Scientist: The target is a bacterial DUF2795 domain-containing protein.

Target sequence: MATVNPIQVQKFLSGMDYPASKEEIVTHAQSQGADDKVMQTLQQLPDESFQTPADVSQAIGRIE

Starting minibinder: SEREIKKKLVEVFRRLIDEGKRTGEFSSSFLKSLESIEYAISYVVNTDDDTSVDDVILVILNFMKSMSENEQRIVLRALRQVL

Structure prediction before any mutation:
Amino acid sequence: MATVNPIQVQKFLSGMDYPASKEEIVTHAQSQGADDKVMQTLQQLPDESFQTPADVSQAIGRIE
Amino acid sequence: SEREIKKKLVEVFRRLIDEGKRTGEFSSSFLKSLESIEYAISYVVNTDDDTSVDDVILVILNFMKSMSENEQRIVLRALRQVL
């Protein structure tokens, strides 16, 4: 399975206000123009509240 | 070269992480952020991805928004060692 570049993921999450839900993260990334691969990865995040960008990155690492 | 700058960034963040773990002086939140940054830059280096140094720096700045002012100064000092 191809992995996503974590720098690109975080680039599309620039400007997020934390804490943020999965839904808010997905919505924000979509509004920033994230491609299908990044969006597919973010949609696999657990349905929880993320306190920092690091928490999001850590969760993505567990999916891949 | 940009690749060498990225490699130096990985090394600098690794040293910060090691120092924080050794001293116990960094919060768990700050360590998690440093580890996430190091992992992300290592990914770009190890996969020979064409992500620019500018994009790497912008992402680091985004991580810093969740840090205290003192933590931000620590990261900025580390960046000055490379840039």
């Amino acid at each position: 399975m191809a992995t996503v570049n974590p720098i690109q993921v975080q680039k599309f999450l620039s400007g997020m206000d934390y804490p943020a839900s999965k839904e808010e993260i997905v919505t924000h990334a979509q509004s920033q123009g994230a491609d299908d691969k990044v969006m597919q990865t973010l949609q696999q995040l657990p349905d929880e509240s993320f306190q920092t960008p690091a928490d999001v990155s850590q969760a993505i690492g567990r999916i891949e | 070269s940009e690749r060498e700058i990225k490699k130096k960034l990985v090394e600098v963040f690794r040293r910060l992480i090691d120092e924080g773990k050794r001293t116990g002086e960094f919060s768990s939140s700050f360590l998690k952020s440093l580890e996430s940054i190091e992992y992300a830059i290592s990914y770009v280096v190890n996969t020979d991805d064409d992500t620019s140094v500018d994009d790497v720096i912008l992402v680091i700045l985004n991580f810093m928004k969740s840090m205290s002012e003192n933590e931000q100064r620590i990261v900025l000092r580390a960046l000055r060692q490379v840039l």

Colleague: All structures and binding outcomes here are computed predictions, not measurements.

Scientist: What does K32E, in the binder's second helix, do?

Colleague: Predicted binding is essentially unchanged, so the starting design remains our template. K32 lies against target A54 and Q58 and forms a salt bridge with target D55. Glutamate gives these up and puts like charges together, which suggests those contacts contribute little.

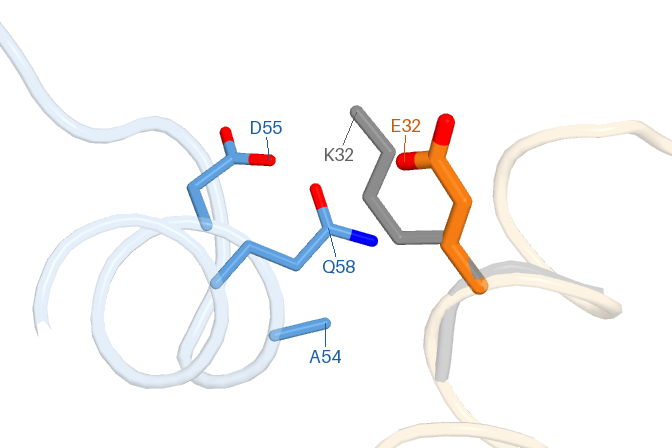
K32E is shown with the old side chain gray, the new one orange, and target A54, D55 and Q58 blue. Dashes in these pictures mark polar contacts in a single prediction; the discussion ignores those that don't recur across predictions.

Scientist: And D55E, in the binder's third helix?

Colleague: It makes no real difference to predicted binding and is not kept. The longer acid preserves the salt bridge to target K11, though it no longer packs against that lysine.

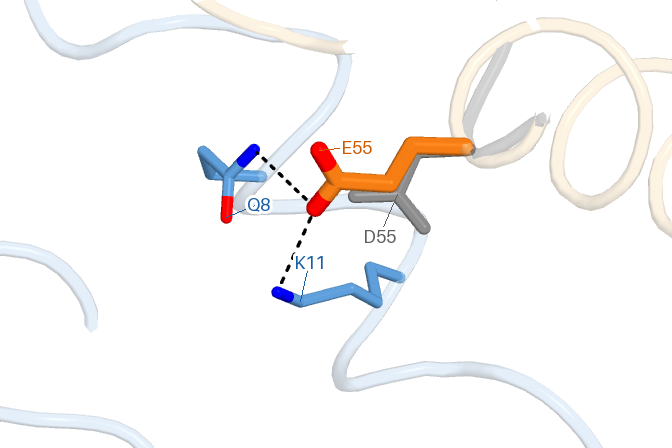
Binder edit D55E appears beside target Q8 and K11.

Scientist: What about Y43H in helix 2 with K65S in helix 3?

Colleague: The pair is predicted to diminish binding. Histidine retains tyrosine's hydrogen bond to target T3 and its contact with P6, but loses N5. Serine drops a glancing contact with target G15, while binder N62 gains a hydrogen bond to target Q10. The smaller ring may be responsible, but this design cannot separate the edits.

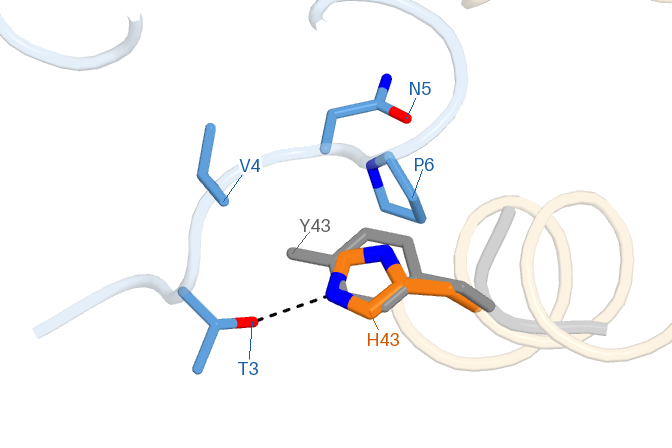
Y43H is shown with target T3, V4, N5 and P6.

Scientist: Suppose Y43L comes with V56F in helix 3?

Colleague: That is predicted to diminish binding greatly. Leucine holds target P6 but loses T3 and N5. F56 reaches target I7, where valine had no stable contact, and target P6 gains binder V44 while losing Y39. Either the missing ring at 43 or the added bulk at 56 could matter.

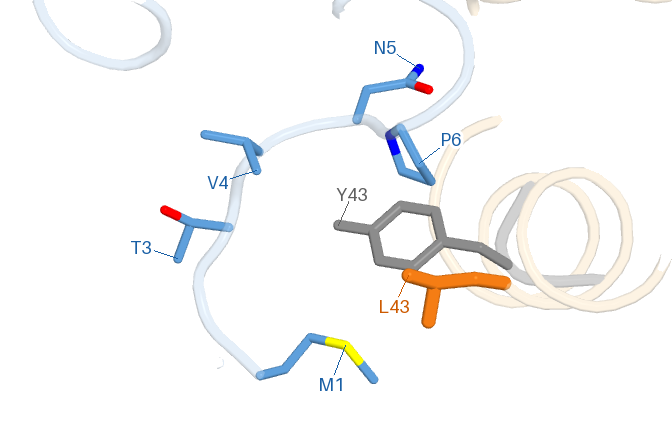
Y43L is seen near target M1 and T3 through P6.

Scientist: How does the binder fare with D55E and V56Y?

Colleague: Predicted binding diminishes sharply. The salt bridge to target K11 survives, neither residue at 56 steadily touches the target, and binder Y43 adds target V4. Since D55E alone is neutral, V56Y is the likely cause, though the contacts don't show why.

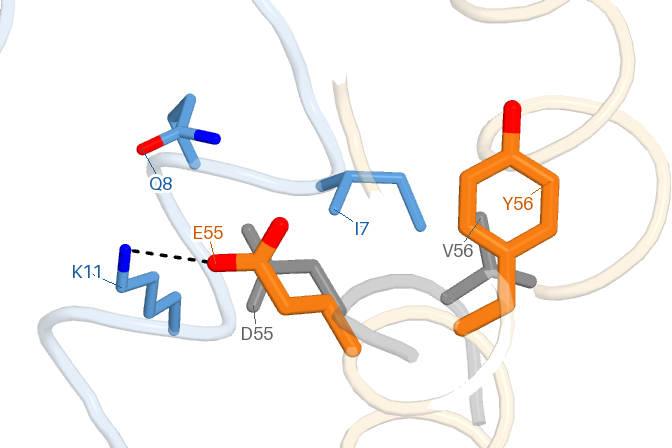
D55E and V56Y appear with target I7, Q8 and K11.

Scientist: What happens with L61G in helix 3?

Colleague: It is predicted to boost binding, and this design becomes the template. Neither leucine nor glycine has a lasting target contact, but the neighbouring binder N62 now rests against target S14 and hydrogen-bonds to it. The benefit may be indirect, perhaps through a small adjustment of the helix.

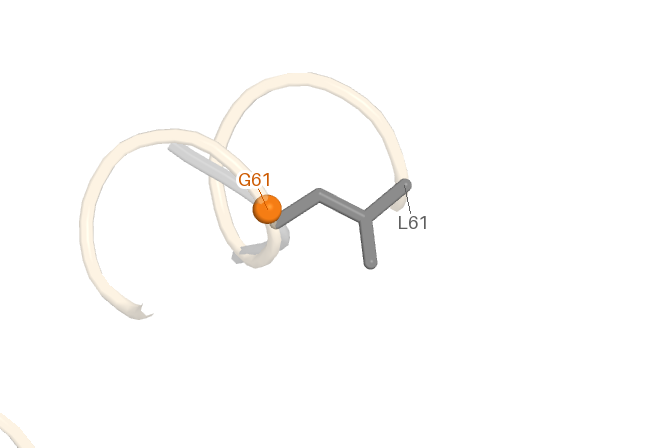
L61G is shown with no target residue near enough to draw.

Scientist: And Y43T on that template?

Colleague: This edit is predicted to diminish binding. Here Y43 lies across target T3, N5 and P6, whereas threonine reaches only P6. Binder Y39 also loses its hold on that proline. A short, branched side chain seems unable to cover this stretch.

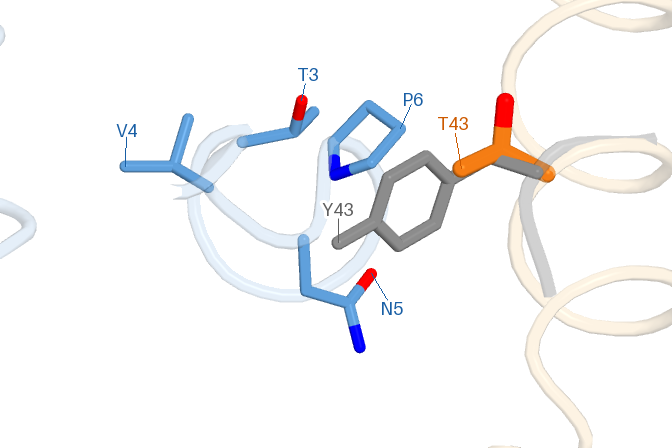
Y43T sits beside target T3 through P6.

Scientist: What does F63M do in helix 3?

Colleague: Modelled binding diminishes. Phenylalanine nestles against target Q10, P53 and A54, and methionine lets go of Q10. It is still hydrophobic, but probably lacks the ring's breadth for spanning these target helices.

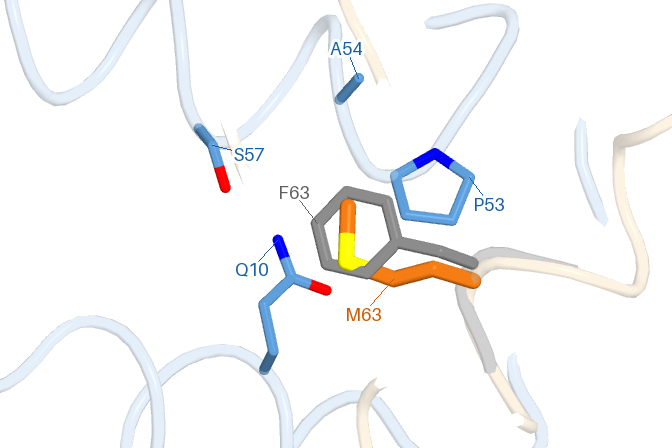
F63M is drawn with target Q10, P53, A54 and S57.

Scientist: How about Y43H by itself?

Colleague: It is predicted to diminish binding. Histidine keeps target P6 but loses T3 and N5, so being aromatic is apparently not enough at this position. Size seems to count too.

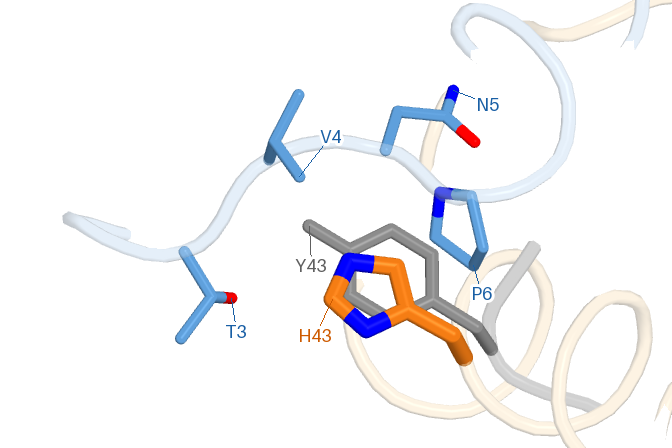
Y43H appears alongside target T3 through P6.

Scientist: And F63Y?

Colleague: Predicted binding holds level, and the template keeps F63. Tyrosine preserves the packing against target Q10, P53 and A54. Its hydroxyl adds a hydrogen bond to target S57 without evident benefit, perhaps because it must shed water to do so.

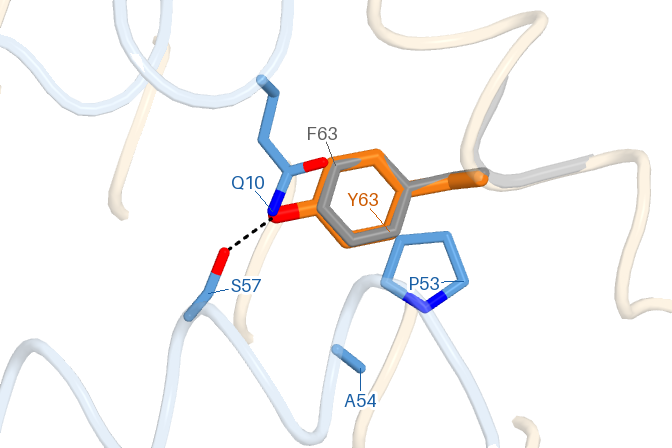
F63Y is shown among target Q10, P53, A54 and S57.

Scientist: What if the binder takes Y39K in helix 2 together with D55T?

Colleague: Binding is expected to stay about the same, and neither edit is kept. Lysine loses tyrosine's contact with target P6. Threonine still touches target K11 but cannot form the salt bridge, while binder T51 gains a hydrogen bond to target Q8. The lost interactions look dispensable, or at least replaceable.

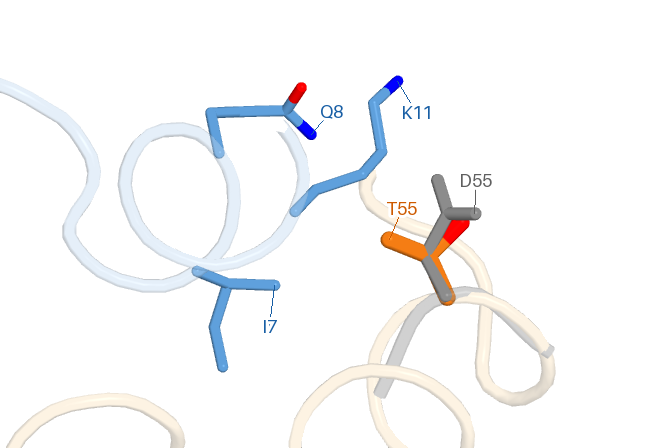
D55T is seen with target I7, Q8 and K11.

Scientist: And Y39E with Y43S?

Colleague: Together they are predicted to diminish binding. Glutamate leaves target P6, and serine keeps P6 but gives up T3 and N5. That fits the other small replacements at 43, although Y39E may contribute.

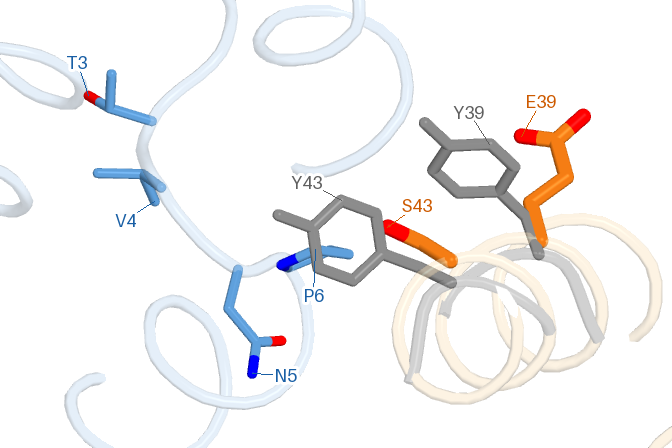
Y43S and Y39E appear near target T3 through P6.

Scientist: What comes of S33W in helix 2?

Colleague: Predicted binding diminishes steeply. Serine only grazes target A54, while tryptophan presses against it, and binder T51 gains a hydrogen bond to target Q8. These added contacts don't explain the loss, though the large ring may be hard to accommodate.

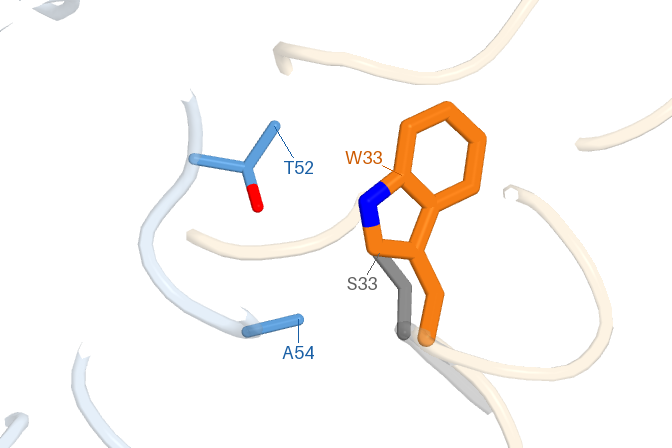
S33W is drawn beside target T52 and A54.

Scientist: How about Y43W, along with S66T in helix 3?

Colleague: This design is predicted to boost binding and becomes the template. Tryptophan trades target T3 for M1 and V4, keeps N5 and P6, and hydrogen-bonds to the backbone of A2. Threonine keeps serine's contact with target T52 and adds Y18 and P53. The broad indole plausibly suits the target's N-terminal stretch, and the extra methyl may fill a gap, but neither edit can be credited alone.

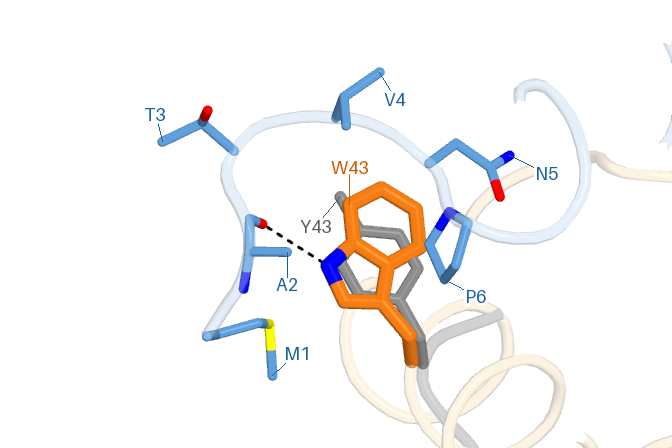
Y43W is shown with target M1 through P6.

Scientist: What about A40V in helix 2 with F63W?

Colleague: They are predicted to diminish binding severely. Valine touches target P6 and I7, as alanine does. Tryptophan keeps phenylalanine's contacts and adds target S57 and a hydrogen bond to Q10. However, binder K32 loses target A54 and Q58, and binder Y39 loses target P6. Bulk from either edit may be nudging helix 2 away.

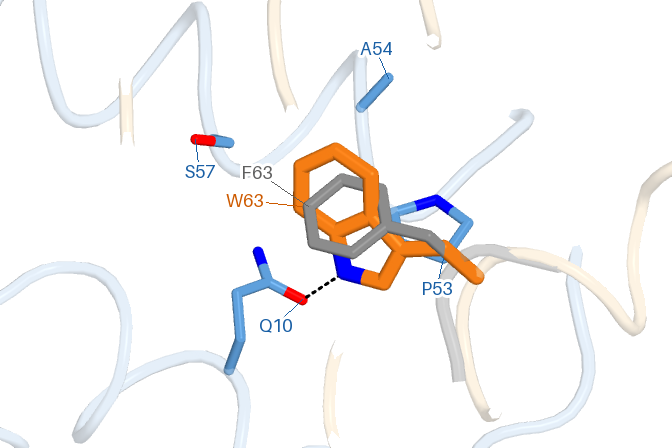
F63W appears with target Q10, P53, A54 and S57.

Scientist: And S36F, in helix 2?

Colleague: Modelled binding is greatly diminished. Serine sits against target A54, while phenylalanine instead reaches P6, Q10 and S57. Binder N62 also switches its hydrogen bond from target S14 to the G15 backbone, suggesting that the ring wedges in and shifts the fit.

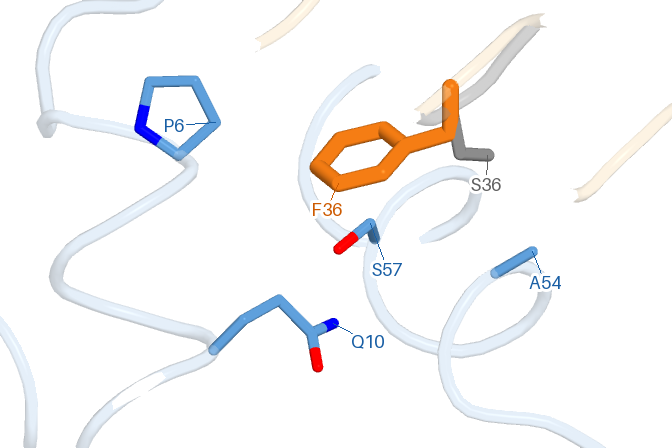
S36F is seen among target P6, Q10, A54 and S57.

Scientist: What does F63E do?

Colleague: It is predicted to diminish binding. Glutamate keeps target P53 and A54 and hydrogen-bonds to the A54 backbone, but loses Q10. Binder V59 also parts from target K11, and binder T66 from target P53. As with methionine, a flexible chain seems a poor substitute for the ring.

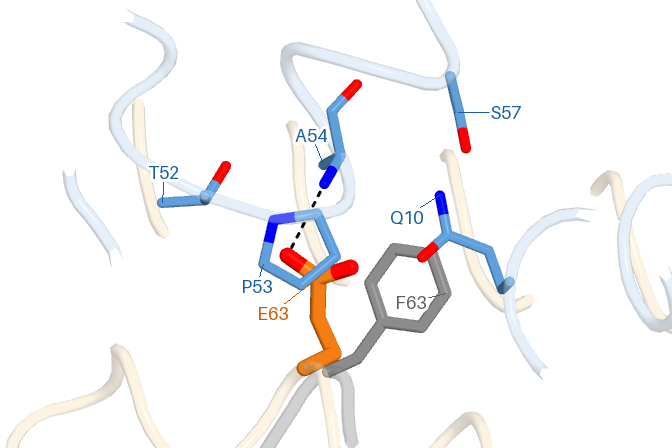
F63E is drawn near target Q10, T52, P53, A54 and S57.

Scientist: Suppose D49F, in the loop after helix 2, is paired with V59K in helix 3?

Colleague: Predicted binding diminishes drastically. In the template, D49 hydrogen-bonds to target N5, and V59 tucks against target I7, Q10 and K11. The edited binder cannot be placed reliably, so its contacts are unknown. Phenylalanine cannot make that hydrogen bond, and lysine would bring positive charge near target K11, so either could be at fault.

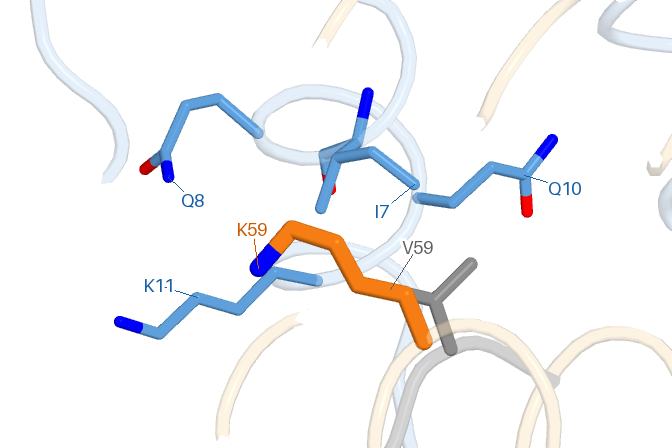
V59K is overlaid on the template's pose beside target I7, Q8, Q10 and K11.

Scientist: And A40L?

Colleague: It is predicted to diminish binding by a wide margin. Leucine meets the same target P6 and I7 as alanine, but binder K32 loses target Q58, and binder W43 loses its hydrogen bond to target A2. The longer side chain probably props the surfaces apart.

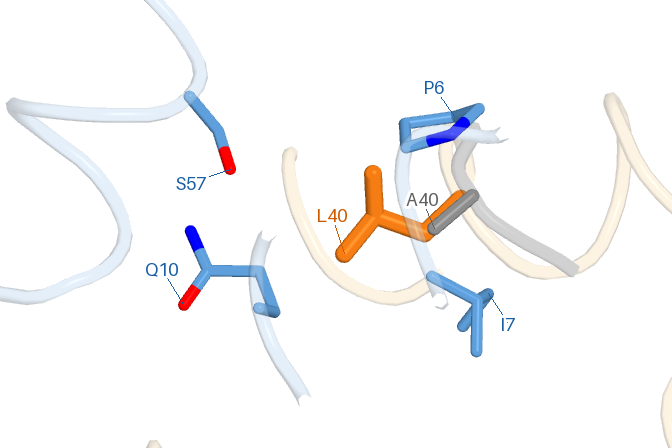
A40L appears beside target P6, I7, Q10 and S57.

Scientist: Which design is best overall?

Colleague: The template carrying L61G, Y43W and S66T. Together these edits are predicted to boost binding greatly over the start, and the interface is modelled with confidence.

Final sequence: SEREIKKKLVEVFRRLIDEGKRTGEFSSSFLKSLESIEYAISWVVNTDDDTSVDDVILVIGNFMKTMSENEQRIVLRALRQVL

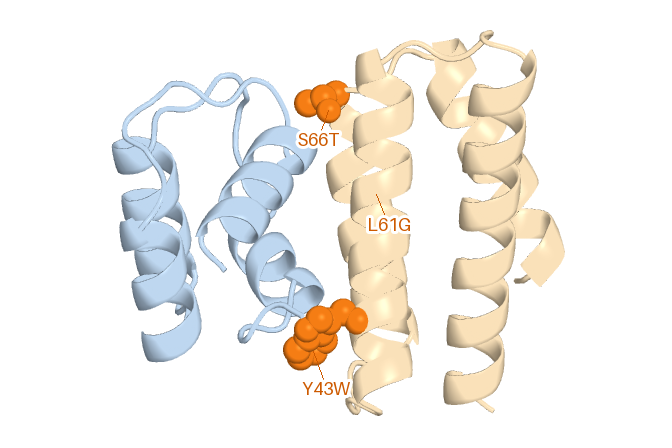
The whole final complex shows the target in pale blue and the binder in pale orange, with side chains changed from the start as orange spheres.

Scientist: So what does this target want from a binder?

Colleague: The predictions favor a large aromatic at binder position 43, spread over the target's N-terminal residues and P6, with tryptophan alongside T66 doing best. At binder position 63 they favor phenylalanine or tyrosine, spanning target Q10, P53 and A54. Glycine at 61 helps, apparently indirectly. Binder V59 against target I7 and binder D49 bonded to target N5 are worth preserving, though they are only changed together.

The predictions also favor keeping binder positions 33, 36 and 40 small, and they argue against aromatics at 56, smaller residues at 43 and flexible chains at 63. The salt bridges from binder K32 and D55 appear to matter less. Overall, the modelled preference is for well-placed rings, with small residues between them that let the helices sit close.